# Computational redesign of a minibinder against a Myb/SANT-like domain

## Target and starting design

The target is a Myb/SANT-like domain-containing protein from the plant Thalictrum thalictroides; the sequence used may be one domain of it. Domains of this family are small helical folds related to DNA-binding modules.

Target sequence: MSQRGTGFRPLEDQLLCEAYVLHSTDVVVGAYQKNDDMWKKIQTTFNHEAVDKNNLDHRTIKSLECRWDKISPAV

The binder was a helical minibinder of 94 residues.

Starting design: SNEFLKRIKKARDGNSEESFIEFSNSLNELKEKLKKSGSPLIDIIKKKHDEISKEGLKAFKKDPNSKEFKIRKKALEKMEKGLVLLYKIVQAQQ

Co-folded model of the target and the binder:
């Protein structure tokens, strides 16, 4: 399996970044938001834009997390 | 382009009302560039940014050291990191 968590199209990387920005910056639930809850919201938003609006493939939470780790700034 | 990103960082690292306003305004400028590139969720992100910025400024004016301001400043710093990454992704495709 050479493309598990890879092979993201440019639009998918854009959607992932946007969904991450949207759901990681929730001031009301900020410090109390569990990581799993945030990634569920990210996946829901991502798949709505990618699958429902752009006829792309569904991505799992693990796939999105792995891709985020690869494209986000290093420490 | 590098000068724009340097301006954002300088404003982010400030501790005055003026630097907070400059930071918020620079993030709006970045969103306008991304909107022209067809970023699907940018308008929703802009609405969230506007609310955080407005409440952050109110909190700063009451107390620059308030928890309410600090939480909102950190949220904008997270937003900045994500928007800069998105900008670099979009630029690499042109």
């Amino acid at each position: 399996m050479s493309q598990r968590g890879t092979g993201f199209r440019p639009l998918e990387d854009q959607l992932l970044c946007e969904a991450y920005v949207l759901h990681s910056t929730d001031v009301v639930v900020g410090a109390y938001q569990k990581n799993d809850d945030m990634w569920k919201k990210i996946q829901t938003t991502f798949n709505h834009e990618a699958v429902d609006k752009n006829n792309l493939d569904h991505r799992t939470i693990k796939s999105l997390e792995c891709r985020w780790d690869k494209i986000s700034p290093a420490v | 382009s590098n000068e724009f990103l340097k301006r954002i960082k300088k404003a982010r690292d400030g501790n005055s009302e003026e630097s907070f306003i400059e930071f918020s305004n620079s993030l709006n400028e970045l969103k306008e560039k991304l909107k022209k590139s067809g970023s699907p969720l940018i308008d929703i992100i802009k609405k969230k940014h506007d609310e955080i910025s407005k409440e952050g400024l109110k909190a700063f004016k009451k107390d620059p050291n308030s928890k309410e301001f600090k939480i909102r400043k950190k949220a904008l710093e997270k937003m900045e990191k994500g928007l800069v990454l998105l900008y670099k992704i979009v630029q690499a495709q042109q």

The binding site was formed by target helices carrying D13, Q14, C17, E18, V21, L22 and T25, with W68 and I71 alongside and a loop around V29, G30 and Y32 at one edge. Greasy side chains dominate it, interrupted by the acidic E18 and D26. The binder addressed it with helices 3 and 4. In helix 3, L41 and I45 lay against E18, I44 against L22, and K48 bonded to the backbone of L22. In helix 4, L85 met C17, W68 and I71, L86 covered Q14, C17 and E18, and I71 and R72 touched V27.

Structures and binding effects alike were computed, and nothing was measured. Each step below was compared with the working design, meaning the best one so far.

## Step 1: S39H, I42K, I52M, Q93Y

Together these mutations were predicted to be deleterious, and the working design stayed as it was. In the loop before helix 3, H39 gained a hydrogen bond to target E18, where S39 had only grazed it. K42 remained at the fringe of E18, and Y93, near the end of helix 4, kept Q93's contact with P10. The visible loss was in helix 3: I52 had rested on V27, and M52 held nothing steadily. That lost greasy contact may have outweighed the new bond.

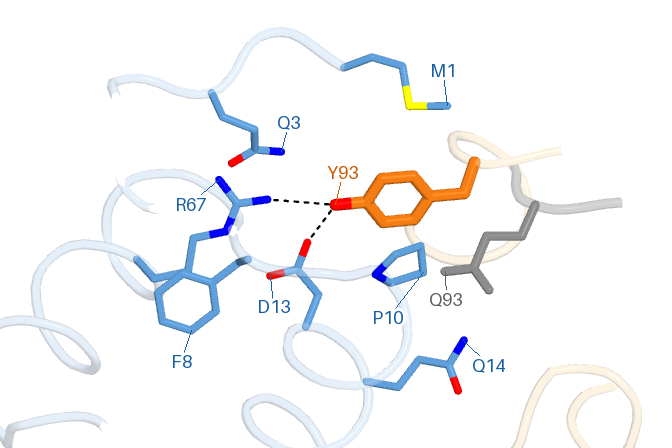
Q93Y near target residues P10, D13 and Q14, with the old side chain in gray, the new one in orange and the target in blue. Only one of the repeated predictions is pictured each time, with dashes for its possible hydrogen bonds; the text counts only contacts that most of the models share.

## Step 2: I52T, I71Y, A75V

The modelled interface deteriorated, so none of the three was carried forward. At the start of helix 4, Y71 kept I71's contact with target V27 and added a hydrogen bond to its backbone. T52 only skimmed V27, which I52 had covered, and V75 stayed marginal near T25. Threonine is smaller and more polar than isoleucine, which may have weakened the greasy contact at 52.

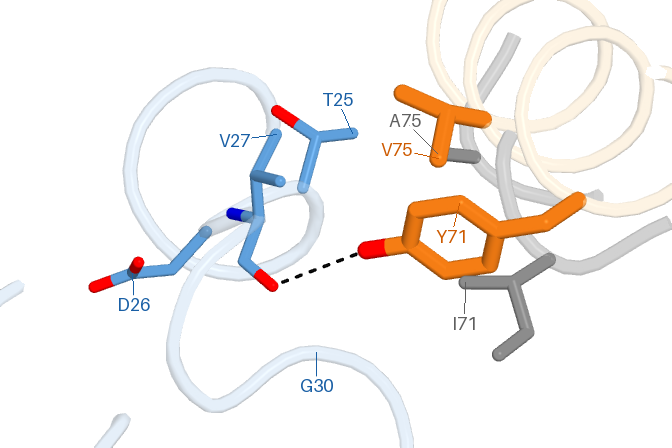
I71Y and A75V beside target residues T25, D26, V27 and G30.

## Step 3: N15G, I44K

This pair was predicted to be beneficial and became the working design. Residue 15 sits in a loop away from the target, and neither N15 nor G15 touched it. In helix 3, K44 lay against target L22 just as I44 had. The contacts therefore do not explain the gain, and the two mutations were not separated.

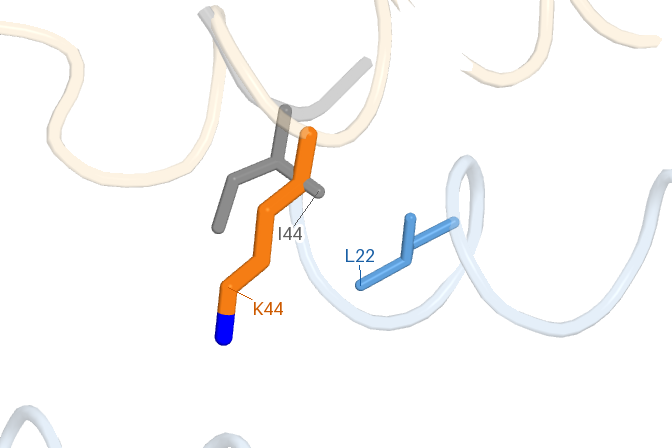
I44K against target residue L22.

## Step 4: G82M, V90L

A deleterious effect was predicted, and both mutations were dropped. G82, in the middle of helix 4, had only skimmed C17 and V21, whereas M82 pressed on Y20, V21 and W68. L90 kept V90's contact with Q14. More contact did not mean a better interface here; perhaps the bulk of methionine strained a closely fitted spot.

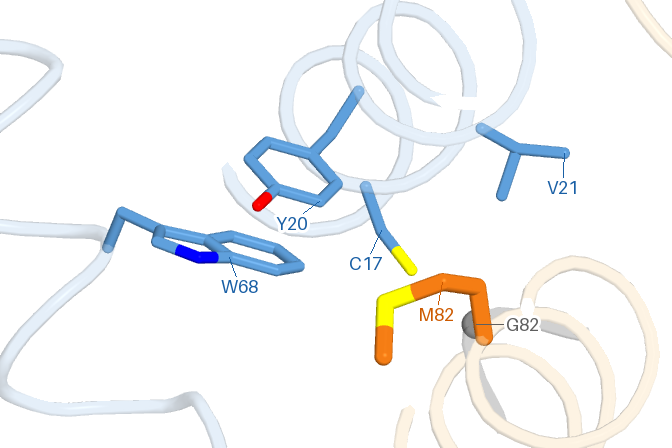
G82M among target residues C17, Y20, V21 and W68.

## Step 5: I71L, R72M

The prediction was neutral, and the working design was left unchanged. L71 stayed at the edge of target V27, and M72 covered V27 as R72 had. Elsewhere, K48 gained a salt bridge with D26 but lost its bond to the backbone of L22, while I52 let go of V27. These gains and losses may simply have balanced.

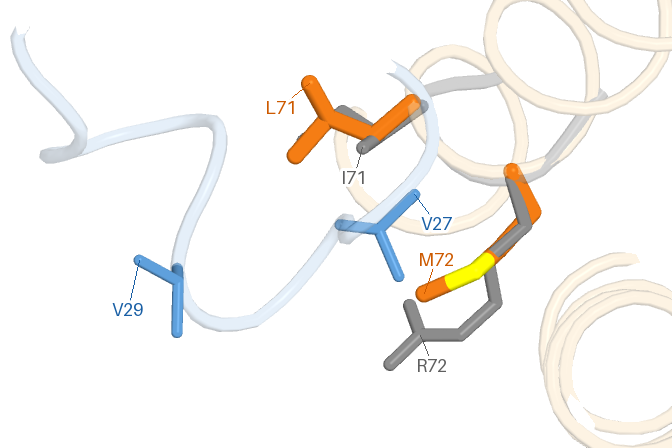
I71L and R72M near target residues V27 and V29.

## Step 6: I71E, K78F, L86R, Q91L

The modelled interface improved, and all four mutations were carried forward. I71 had barely reached V27; E71 instead contacted V28, V29 and Y32, with hydrogen bonds to Y32 and to the backbone of G30. Farther along helix 4, F78 settled on S24 and V28, where K78 had been marginal. R86 kept L86's contacts with Q14 and C17 and formed a salt bridge with E18. Position 91 touched nothing before or after. The new polar bonds and the greasy contact of F78 are plausible contributors, but the step cannot rank them.

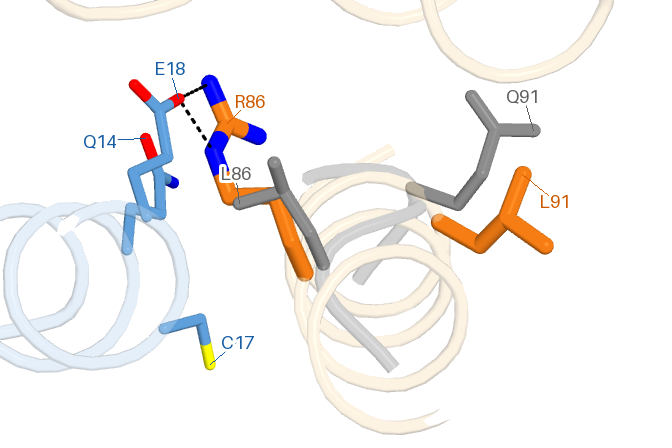
L86R and Q91L, with target residues Q14, C17 and E18.

## Step 7: L41F, I45F, K48Q

Predicted to be deleterious, this helix 3 trio was not kept. F41 still covered E18, T45 and E49 but exchanged A19 for L22 and lost a backbone hydrogen bond to E18. F45 retained E18, V21 and L22. Q48 gained bonds to T25 and the backbone of V21 but lost K48's salt bridge with D26. Glutamine carries no charge, so that loss is one likely cost; E71 also let go of V29 and G30.

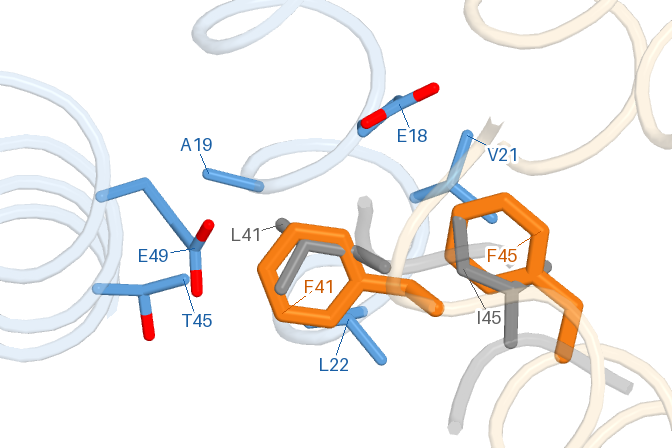
L41F and I45F around target residues E18, V21, L22, T45 and E49.

## Step 8: F23Y, K31I, K36P

These helix 2 mutations were predicted to be beneficial and entered the working design. None of the three positions touched the target, before or after. Small changes appeared elsewhere: the backbone of S39 bonded to E18, I42 rested on E18 and R86 bonded to Q14, while L41 lost its backbone bond to E18. An indirect effect through the binder's own fold is possible, but the contacts do not establish it.

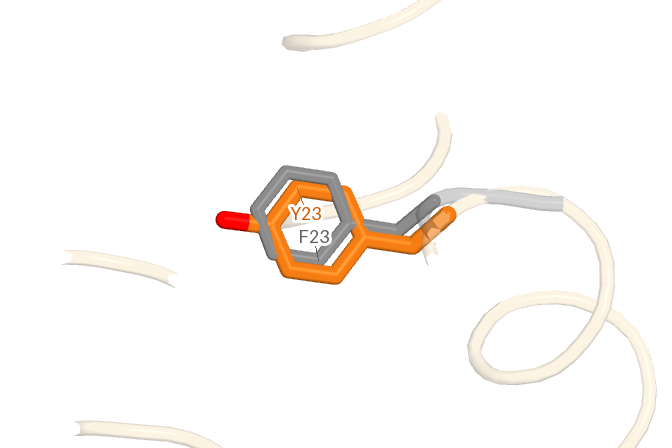
F23Y in helix 2, with no target residue close enough to be drawn.

## Step 9: E71V, L85Y

The modelled interface deteriorated, and the working design stood. V71 still met V28 and V29 but lost Y32 and both hydrogen bonds made by E71. Toward the end of helix 4, L85 had covered C17, W68, I71 and S72; Y85 kept only C17 and I71. Valine's side chain cannot form hydrogen bonds, which probably accounts for part of the decline.

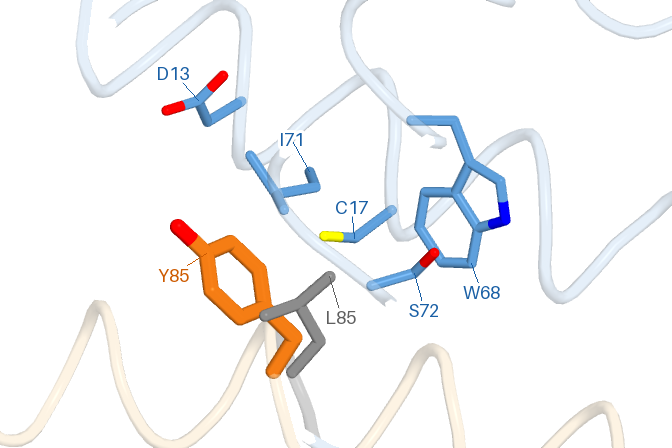
L85Y with target residues D13, C17, W68, I71 and S72.

## Step 10: R72E, F78R, K81Y, G82I

A large deterioration was predicted, and all four helix 4 mutations were rejected. E72 rested on V27, where R72 had only brushed V29. R78 bonded to the backbone of S24 and touched T25 but gave up V28. Y81 lost K81's contact with V75, near the end of the target chain. I82 pressed on C17, Y20, V21 and W68, which G82 had merely skimmed. K48 also lost its salt bridge with D26. Replacing greasy F78 with a charged residue may have contributed, though the mutations were not isolated.

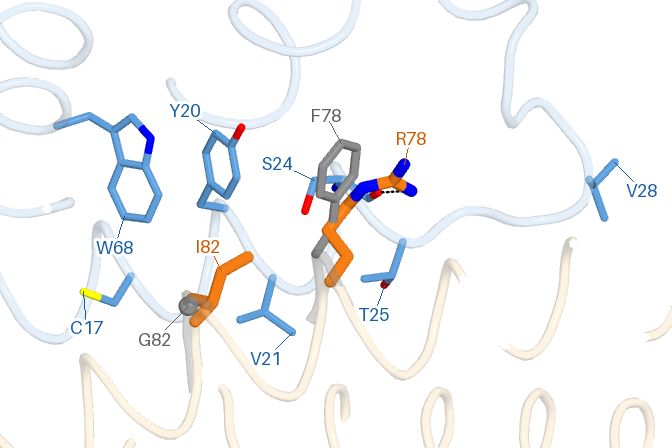
F78R and G82I near target residues Y20, V21, S24, T25, V28 and W68.

## Step 11: S39Y, K48Y, L83M, Q93S

This set was predicted to be deleterious and left the working design untouched. Y39 reached L11, L15 and E49 while staying on E18. M83 kept L83's contact with V21 and added E18. Against these gains, Y48 kept only L22, losing K48's salt bridge with D26 and its bond to the backbone of L22, and S93 lost Q93's hydrogen bond to Q14. Tyrosine's lack of positive charge beside D26 is a reasonable partial explanation.

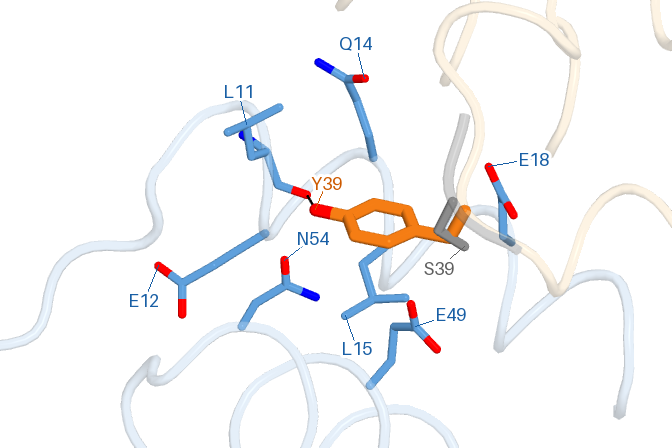
S39Y surrounded by target residues L11, Q14, L15, E18 and E49.

## Step 12: E51K, R86L

The predicted effect was neutral, so the working design did not change. E51, on helix 3, faced away from the target, as did K51. L86 held Q14, C17 and E18 by greasy contact but gave up R86's salt bridge with E18 and hydrogen bond to Q14. Broad contact from leucine may have made up for the lost polar bonds.

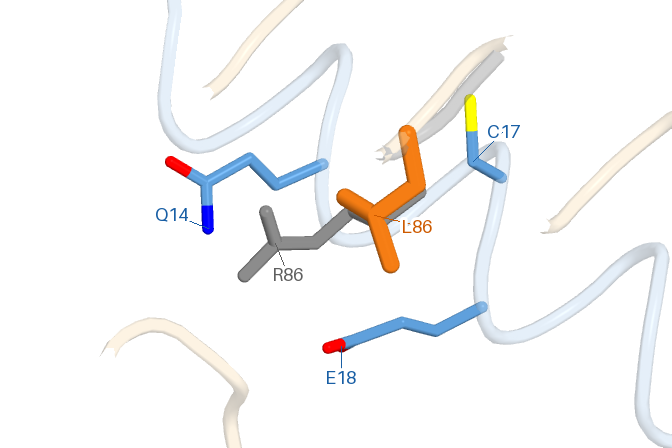
R86L with target residues Q14, C17 and E18.

## Step 13: S39R, P40F, L41A, Q93H

Deterioration was again predicted, and nothing was carried forward. R39 spread over L11, Q14, L15 and E18, and F40, which replaced a marginal proline, covered L15, E18, A19, T45 and E49. A41 lost the side-chain contacts of L41 with E18, T45 and E49, keeping only a backbone bond to E18. H93 exchanged the bond to Q14 for contact with P10. Alanine is probably too small to fill leucine's place.

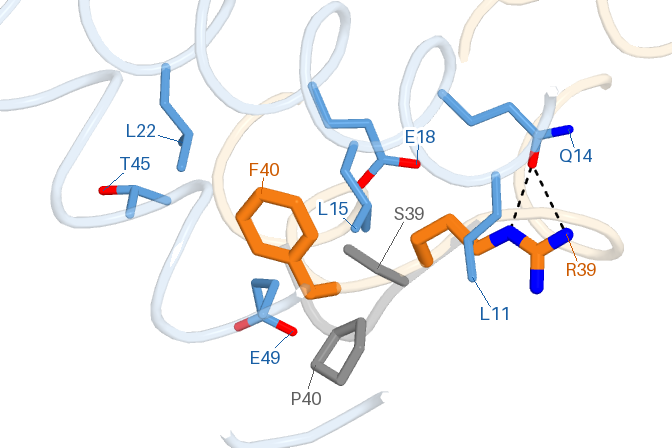
S39R and P40F near target residues L11, Q14, L15, E18, T45 and E49.

## Step 14: K48Y, K74F, G82L

The modelled interface deteriorated sharply, and the working design was retained. Y48 hydrogen-bonded to D26 and touched T25 but lost L22 and the salt bridge. F74, in helix 4, stayed on V28 as K74 had. L82 pressed on Y20, V21 and W68, replacing the light touch of G82. Added bulk at 82 and lost charge at 48 are both plausible causes.

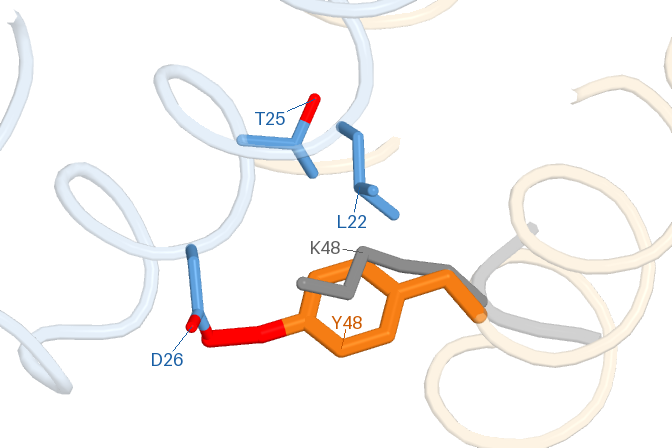
K48Y beside target residues L22, T25 and D26.

## Step 15: M79Y, L85Q, Q93I

These helix 4 mutations were predicted to be deleterious and were set aside. Y79 maintained M79's contacts with V21 and T25. Q85 bonded to the backbone of I71 and reached P73 but lost W68 and S72. I93 only skimmed Q14, to which Q93 had bonded. The lost contact with W68, a large greasy residue, may have mattered.

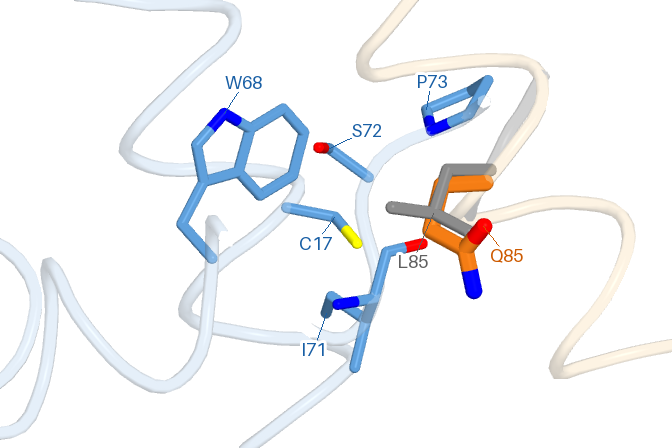
L85Q among target residues C17, W68, I71, S72 and P73.

## Step 16: L41F, R72Q, M79Q, L85F

A large deleterious effect was predicted, and the working design remained in place. F41 kept E18, T45 and E49, Q79 kept V21 and T25, and Q72 moved onto V29. F85 held C17 and I71 but lost W68 and S72. That loss may have contributed, but contacts so largely preserved do not explain the size of the drop.

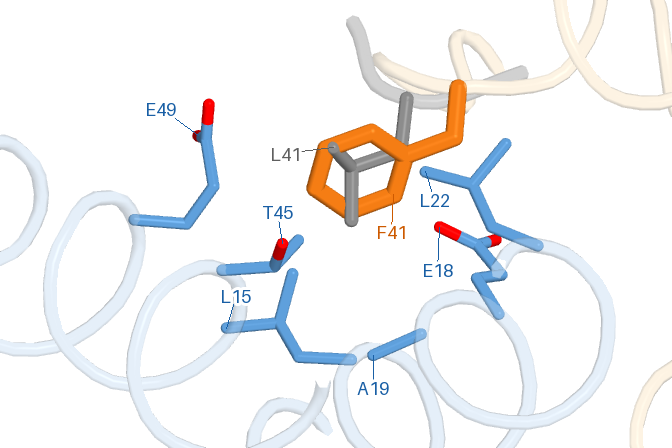
L41F facing target residues L15, E18, T45 and E49.

## Step 17: A75V, F78H, Q93S

The modelled interface deteriorated, and none of the three was adopted. V75 stayed on T25 as A75 had. H78 merely grazed T25, giving up F78's hold on S24 and V28, and S93 lost the bond to Q14. E71 also lost V28 and its bond to Y32. Histidine is more polar than phenylalanine, a likely handicap beside V28.

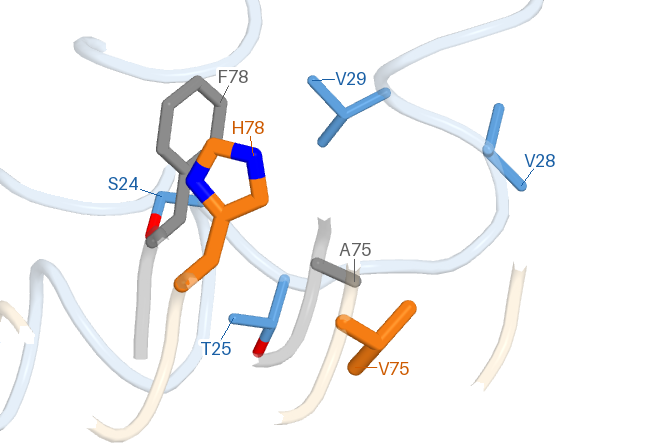
A75V and F78H near target residues S24, T25, V28 and V29.

## Final design

The best design overall was the working design set at step 8. It carries N15G, F23Y, K31I, K36P, I44K, I71E, K78F, L86R and Q91L, and its interface is predicted to be far better than that of the starting design.

Final sequence: SNEFLKRIKKARDGGSEESFIEYSNSLNELIEKLKPSGSPLIDKIKKKHDEISKEGLKAFKKDPNSKEFKERKKALEFMEKGLVLRYKIVLAQQ

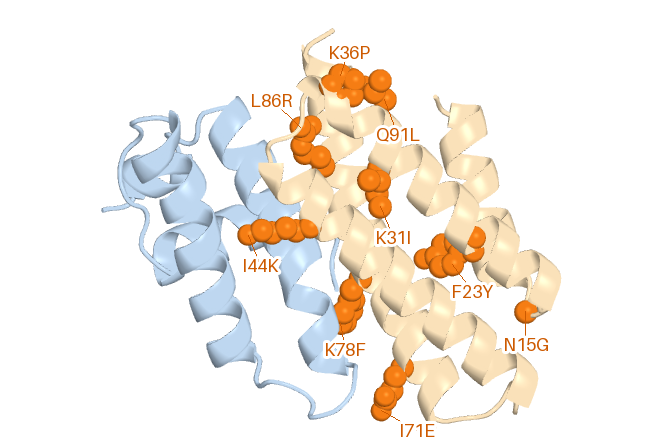
The whole final complex, with the target in pale blue, the binder in pale orange and the side chains changed from the start as orange spheres.

## What this target wants from a binder

The predictions favor a greasy core flanked by well-placed polar groups. In helix 3, L41 and I45 suit the surface around E18, V21 and T45; phenylalanine at either position, or alanine at 41, appeared only in sets that deteriorated. In helix 4, L85 is favored against C17, W68 and I71, since tyrosine, glutamine and phenylalanine all lost W68. F78 suits S24 and V28 better than arginine or histidine seemed to.

Charge helps where it has a partner. K48 pairs with D26, and glutamine or tyrosine there accompanied losses. E71 reaches Y32 and the backbone of G30, which valine could not replace. Position 86 is more tolerant: arginine arrived with an improvement, yet leucine later looked equivalent alongside E51K.

Some places call for restraint. G82 is best left small, as methionine, isoleucine and leucine all gained contacts in sets that deteriorated. S39 likewise outlasted histidine, tyrosine and arginine, and Q93 outlasted every substitute tried. Because most mutations were tested in groups, these are preferences rather than proven rules. The broader lesson is to avoid judging a mutation by added contacts alone, and to remember that changes far from the target can also shift the prediction.